# Editing an antibody Fv against a Bacteroidota DNA alkylation repair protein

The target is a DNA alkylation repair protein from Bacteroidota, possibly a single domain of it.

Target sequence: MILPLCFERIQFIPYLDLIEKYSFDSRNFVKKAVNWALRQIGKRNKELGILALHCSQRILLQQHKSAQWIAKDAIRELNDKWN

Starting Fv, numbered sequentially along each chain: VH: QVQLVQSGAEVKKPGSSVKVSCKASGGIISNYLISWVRQAPGQGLEWMGWIIANYDLDNYAQKFQGRVIITADESSNTAYMELNSLKSEDTAVYYCAKDLNSLGSRSPPYLSQEFDIWGQGTMVTVSS VL: DIVLTQTPLSLPVSLGDQASISCRSSQSLLDEYLNTYLHWYLQKPGQSPKLLIYKVSNRFSGVPDRFSGSGSGTDFTLKISRVEAEDLGVYFCSQPLGFLTTTFGAGTKLELK

The structures here are computed, and every effect on binding is a prediction drawn from them, not a measurement.

## The heavy-chain loops

Q: What does VH p.Asn54Arg + VH p.Pro109Lys do to the starting design?

A: The pair is superior by the score and becomes the parent sequence. VH position 54 makes no lasting contact before or after. VH Pro109 rests against target Arg58, whereas lysine only grazes it, and VH Tyr55 loses a hydrogen bond to the backbone of target Leu60. The contacts do not explain the gain.

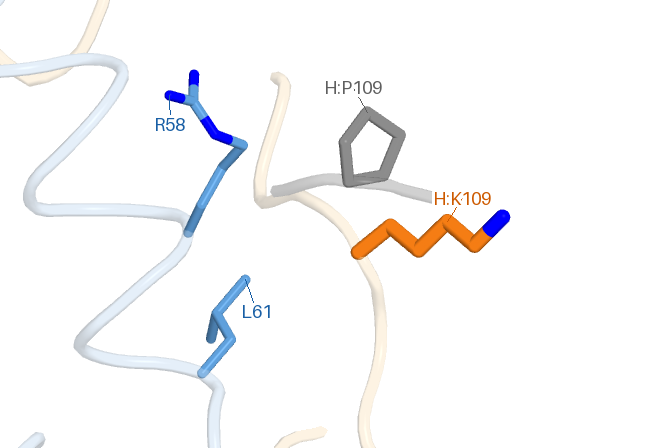
VH p.Pro109Lys near target Arg58 and Leu61, with the old side chain gray, the new one orange and target residues blue. These views use one predicted model apiece and draw its polar contacts as dashes; the text goes by what most predictions agree on, which may be fewer bonds.

Q: How does VH p.Asp56Tyr + VH p.Asp58His fare?

A: It is far inferior by the score, and the parent sequence stays. No reliable pose emerges. VH Asp56 hydrogen-bonds through its backbone to target Arg76, while VH Asp58 hardly meets the target. Removing two negative charges near an arginine may be the cost.

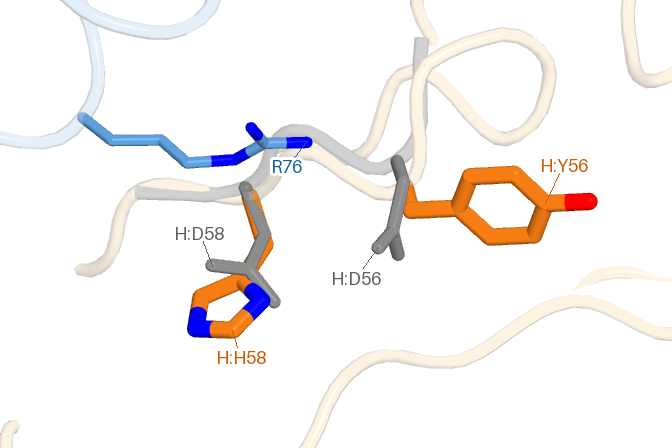
VH p.Asp56Tyr + VH p.Asp58His with target Arg76, overlaid on the earlier pose.

## CDR-L3 and its neighbors

Q: What follows from VH p.Asn59Tyr + VL p.Phe99Gly?

A: This step is predicted to be very harmful and is dropped. The Fv cannot be placed with confidence. In the parent sequence, VH Asn59 hydrogen-bonds to target Asn83 and VL Phe99 packs against target Leu53. Tyrosine may crowd the first site, and glycine leaves no side chain for the second.

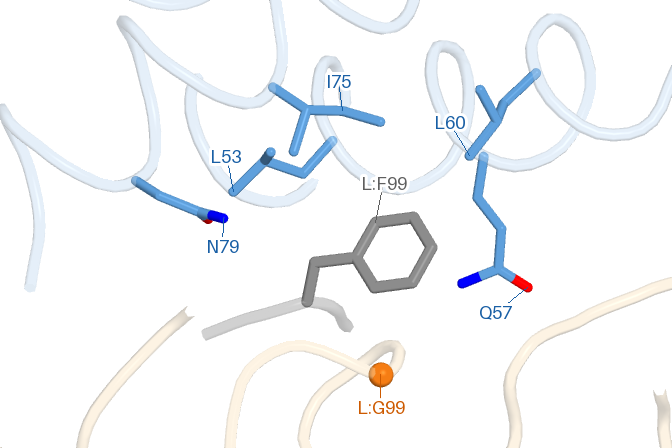
VL p.Phe99Gly overlaid on the earlier pose, with target Leu53, Gln57 and Ile75.

Q: And VL p.Leu97Ile + VL p.Phe99Asn?

A: By the score it is far inferior, so it is discarded. The pose is again uncertain. VL Leu97 only brushes target Ile50, and isoleucine is a mild change. The likelier cause is polar asparagine replacing the ring that covers hydrophobic target Leu53.

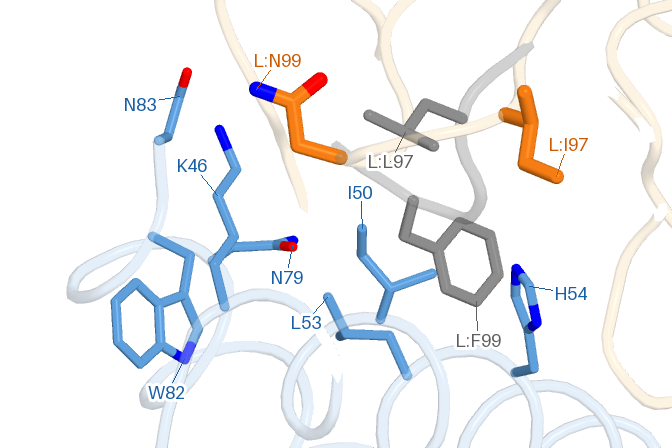
VL p.Leu97Ile + VL p.Phe99Asn overlaid on the earlier pose, near target Ile50 and Leu53.

## CDR-H2, CDR-H3 and CDR-L1

Q: What comes of VH p.Leu57Tyr + VL p.Glu32Ala?

A: The prediction is strongly harmful, and neither edit is kept. No dependable complex forms in the model. VH Leu57 sits among target Leu60, Lys72, Ile75 and Arg76, where tyrosine may be too large. Alanine also cannot make the hydrogen bond from VL Glu32 to target His54.

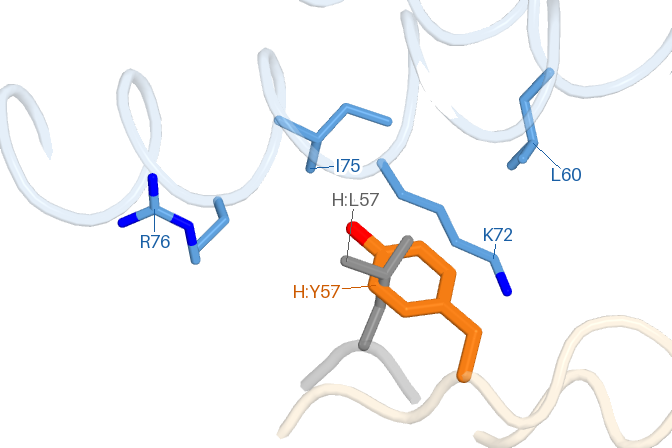
VH p.Leu57Tyr among target Leu60, Lys72, Ile75 and Arg76.

Q: Where does VH p.Tyr55Ile + VH p.Lys109Ser lead?

A: It leads to a design far inferior by the score, which is set aside. Its placement is unresolved. VH Tyr55 lies against target Leu60, Gln68 and Lys72, a span that branched isoleucine may cover less well than a flat ring. VH Lys109 has little contact to lose.

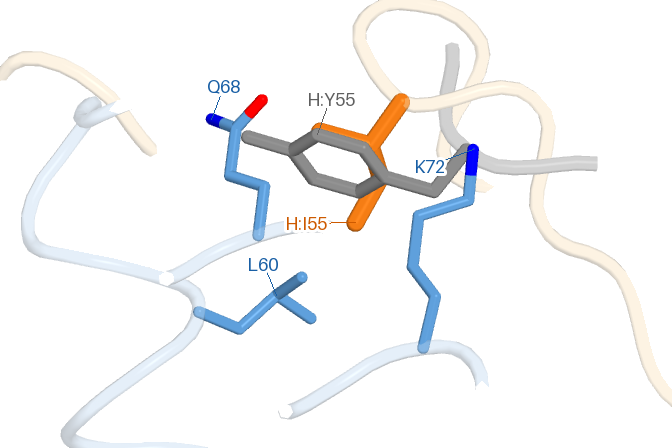
VH p.Tyr55Ile beside target Leu60, Gln68 and Lys72.

Q: What about VH p.Ser105Gln + VH p.Arg106Thr + VL p.Tyr33Asp?

A: Together they are predicted to be very harmful, and the parent sequence stands. No trustworthy pose results. The two VH residues contribute little contact, but VL Tyr33 hydrogen-bonds to target Asp17 and Arg58. Aspartate is shorter and could be repelled by target Asp17.

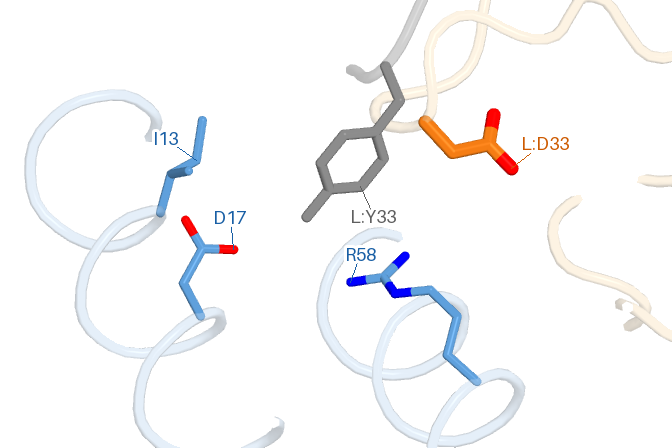
VL p.Tyr33Asp near target Ile13, Asp17 and Arg58.

Q: How does VH p.Lys109Arg + VH p.Leu111Phe + VL p.Phe99Asn compare?

A: It is far inferior by the score and goes no further. The model finds no convincing arrangement. VH Leu111 packs against target Leu61 and hydrogen-bonds through its backbone to target Gln57, a fit that a ring could disturb. Asparagine at VL 99 is also suspect, as it recurs from another poor step.

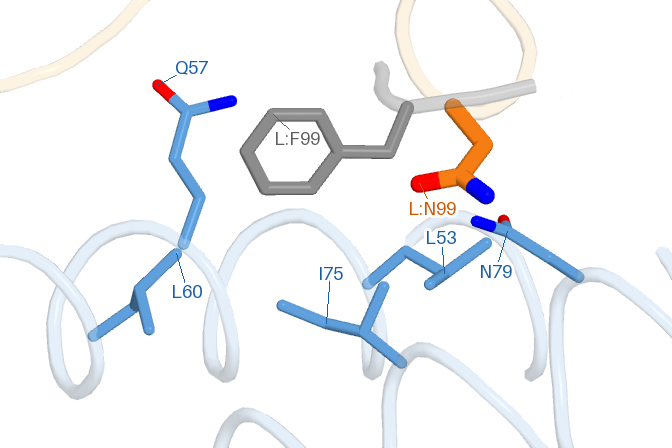
VL p.Phe99Asn overlaid on the earlier pose, with target Leu53, Gln57 and Ile75.

Q: What is the effect of VH p.Leu57Glu + VL p.Glu32Tyr?

A: The predicted effect is severely harmful, and the pair is dropped. The pose cannot be trusted. Glutamate might seem suited to target Lys72 and Arg76, but it puts charge where VH Leu57 also meets target Leu60 and Ile75. Tyrosine meanwhile adds bulk where VL Glu32 touches target Leu51 and His54.

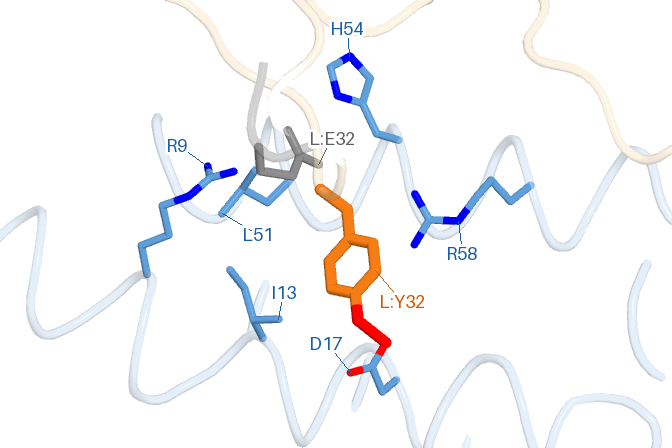
VL p.Glu32Tyr near target Leu51, His54 and Arg58.

## The CDR3 loops and the target's C-terminal end

Q: What happens with VH p.Asn59Glu + VH p.Ser107Lys + VH p.Pro108Ile?

A: The step is inferior by the score and is not kept. VH Ile108 packs against target Leu61, which proline only skims, but VH Glu59 loses the hydrogen bond to target Asn83. VH Lys107 finds no partner. The pose shifts, and VH Tyr55 and Leu57 both leave target Lys72, so the losses seem to outweigh the new contact.

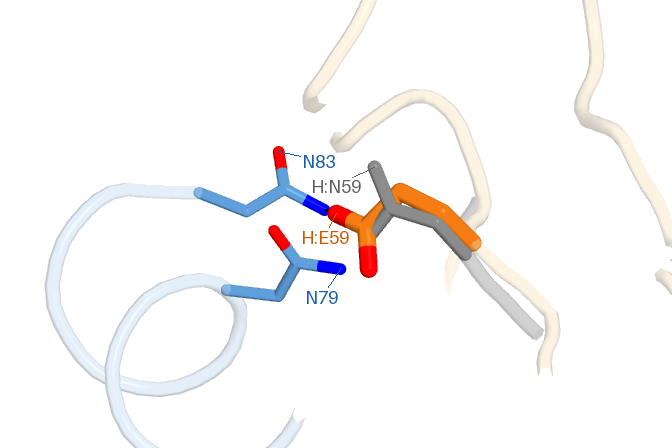
VH p.Asn59Glu beside target Asn79 and Asn83.

Q: What does VH p.Ser107Ala + VL p.Phe99Leu change?

A: It is predicted to be harmless but no better, so the parent sequence remains. VH Ala107 gains contact with target Gln63, and VL Leu99 meets target Gln57 where phenylalanine meets target Leu53. This suggests that VL 99 can do without a ring if it stays bulky and hydrophobic.

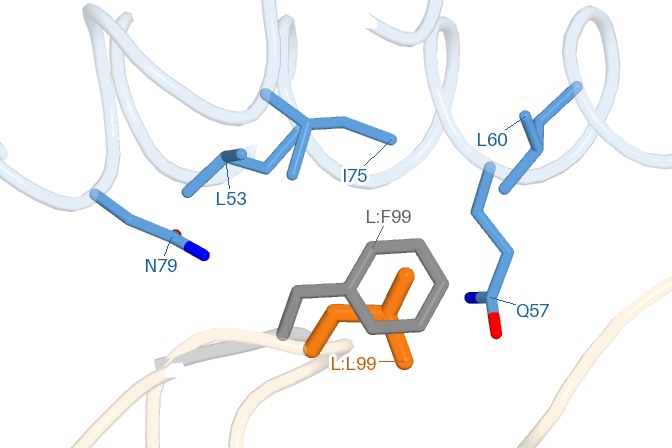
VL p.Phe99Leu with target Leu53, Gln57 and Ile75.

Q: How about VH p.Ser107Met + VL p.Glu32Ile + VL p.Phe99Ser?

A: The score rates it far inferior, and it is abandoned. No clear binding mode appears. VH Ser107 has no stable contact to lose, but isoleucine cannot replace the hydrogen bond from VL Glu32 to target His54. Serine continues the pattern of small or polar residues at VL 99 in poor designs.

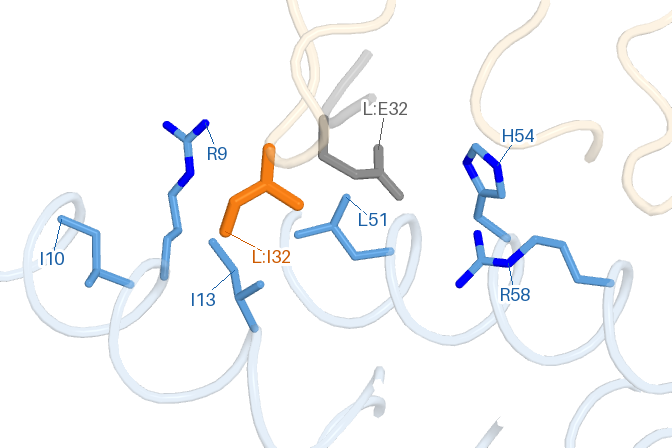
VL p.Glu32Ile near target Leu51, His54 and Arg58.

Q: What results from VH p.Gly104Leu + VH p.Tyr110Leu + VL p.Leu100Phe?

A: The combination is predicted to be harmful and is left behind. VL Phe100 extends from target Leu53 to Trp82 and Asn83, and VH Leu110 adds target His54 to its contact with Gln57. However, VH 104 loses its backbone hydrogen bond to target Gln63, and VH Leu111 leaves target Leu61. Replacing flexible glycine may reshape CDR-H3.

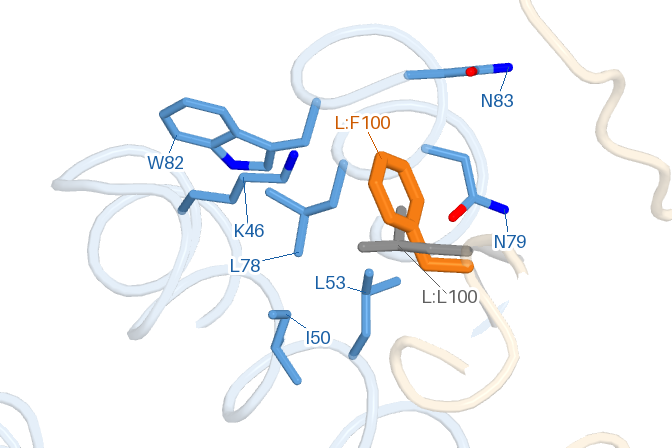
VL p.Leu100Phe near target Leu53, Trp82 and Asn83.

Q: And VH p.Asn59Gln + VL p.Leu100Asn?

A: This pair is inferior by the score, leaving the parent sequence in place. The longer VH Gln59 hydrogen-bonds to target Asn79 instead of Asn83. VL Asn100 trades packing on target Leu53 for a hydrogen bond to target Gln57, and VH Leu57 slips off target Arg76. The new polar bonds apparently do not repay the lost packing.

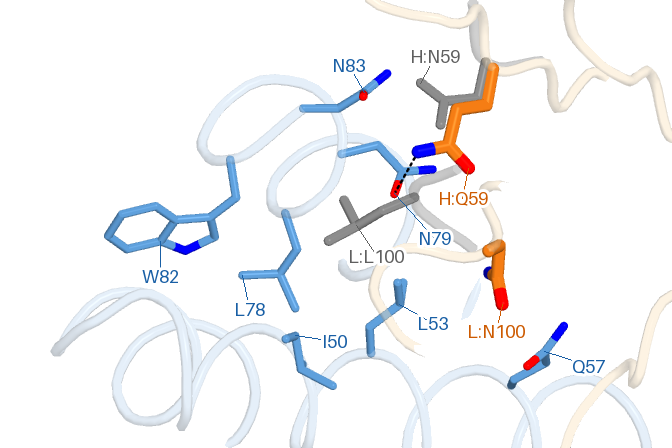
VH p.Asn59Gln + VL p.Leu100Asn with target Leu53, Gln57, Asn79 and Asn83.

## Around target Leu60 and Gln57

Q: What does VH p.Tyr55Phe + VH p.Tyr110Leu bring?

A: It is predicted to be helpful and becomes the parent sequence. VH Phe55 keeps the ring against target Leu60, Gln68 and Lys72, so the hydroxyl looks dispensable, although a backbone hydrogen bond to target Arg76 goes. VH Leu110 keeps contact with target Gln57, and VH Leu111 now packs there too, leaving target Leu61. Neither edit can take sole credit.

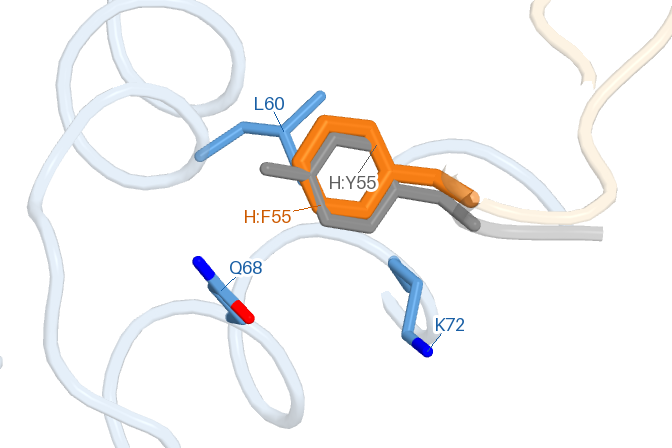
VH p.Tyr55Phe against target Leu60, Gln68 and Lys72.

Q: How does VH p.Ile52Met + VL p.Gly98Val + VL p.Phe99Leu turn out?

A: It is superior by the score, and all three edits carry forward. VH Met52 reaches target Leu60, which isoleucine does not. VL Val98 packs against target Ile50, Leu53 and His54, where glycine barely makes contact. VL Leu99 retains the contacts phenylalanine now has with target Gln57 and Ile75. The added hydrophobic packing seems to outweigh VL Glu32 losing its bonds to target His54 and Arg58.

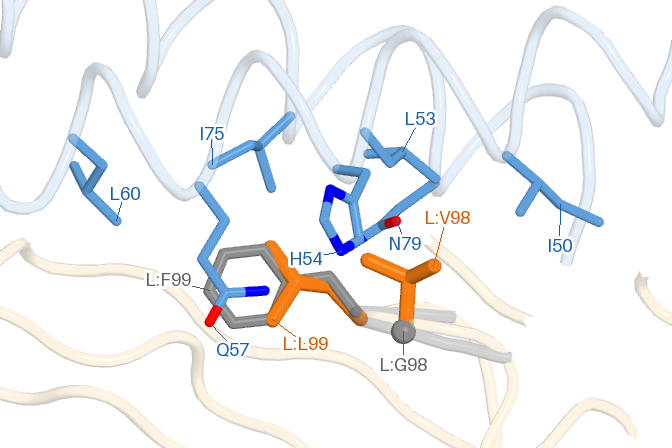
VL p.Gly98Val + VL p.Phe99Leu with target Ile50, Leu53, His54, Gln57 and Ile75.

Q: What is the outcome of VH p.Met52Leu + VH p.Leu57Glu + VH p.Arg106Thr?

A: It is predicted to be very harmful and is dropped. No credible pose remains. Leucine may lack the reach of VH Met52 toward target Leu60, and VH Arg106 only skims target Gln63. The chief suspect is glutamate replacing the well-packed VH Leu57, as in an earlier poor step.

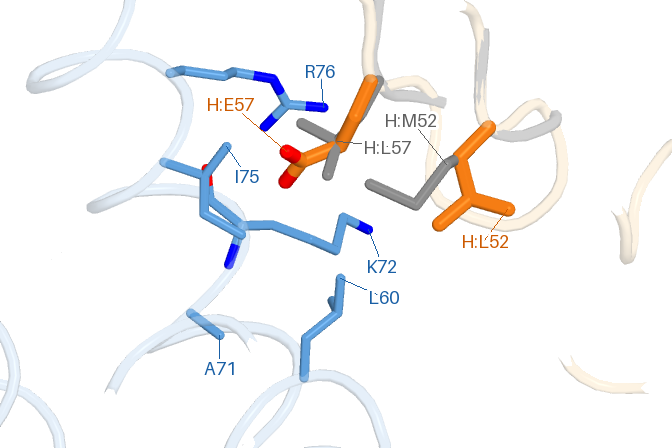
VH p.Met52Leu + VH p.Leu57Glu overlaid on the earlier pose, with target Leu60, Lys72, Ile75 and Arg76.

## The whole interface

The best design carries VH p.Ile52Met + p.Asn54Arg + p.Tyr55Phe + p.Pro109Lys + p.Tyr110Leu and VL p.Gly98Val + p.Phe99Leu. It is far superior to the start by the score, with a confidently predicted interface.

Final sequence: VH: QVQLVQSGAEVKKPGSSVKVSCKASGGIISNYLISWVRQAPGQGLEWMGWIMARFDLDNYAQKFQGRVIITADESSNTAYMELNSLKSEDTAVYYCAKDLNSLGSRSPKLLSQEFDIWGQGTMVTVSS VL: DIVLTQTPLSLPVSLGDQASISCRSSQSLLDEYLNTYLHWYLQKPGQSPKLLIYKVSNRFSGVPDRFSGSGSGTDFTLKISRVEAEDLGVYFCSQPLVLLTTTFGAGTKLELK

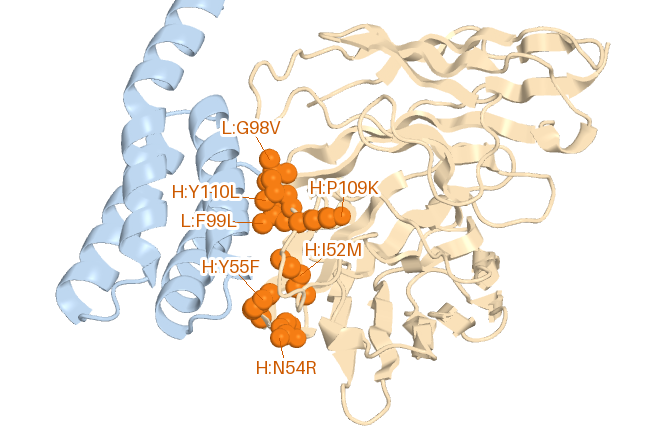
The final complex, with the target pale blue, the binder pale orange and side chains that differ from the start as orange spheres.

The predictions favor hydrophobic cover of two helical patches. Around target Leu60, Lys72 and Ile75, that means methionine at VH 52, an aromatic ring at VH 55 and leucine at VH 57. Along target Ile50, Leu53, His54 and Gln57, it means valine at VL 98, leucine or phenylalanine at VL 99, and leucines at VL 100, VH 110 and VH 111. They also favor keeping VH Asn59 for its hydrogen bond to target Asn83, and the backbone bonds from VH Asp56, Tyr60 and Leu111 to target Arg76, Asn83 and Gln57, respectively.

They disfavor charge or extra bulk at VH 57, small or polar residues at VL 99, and trading packing for hydrogen bonds. Replacing VL Glu32 or Tyr33 also accompanies poor predictions. Since every step combines edits, each single-position preference is an inference.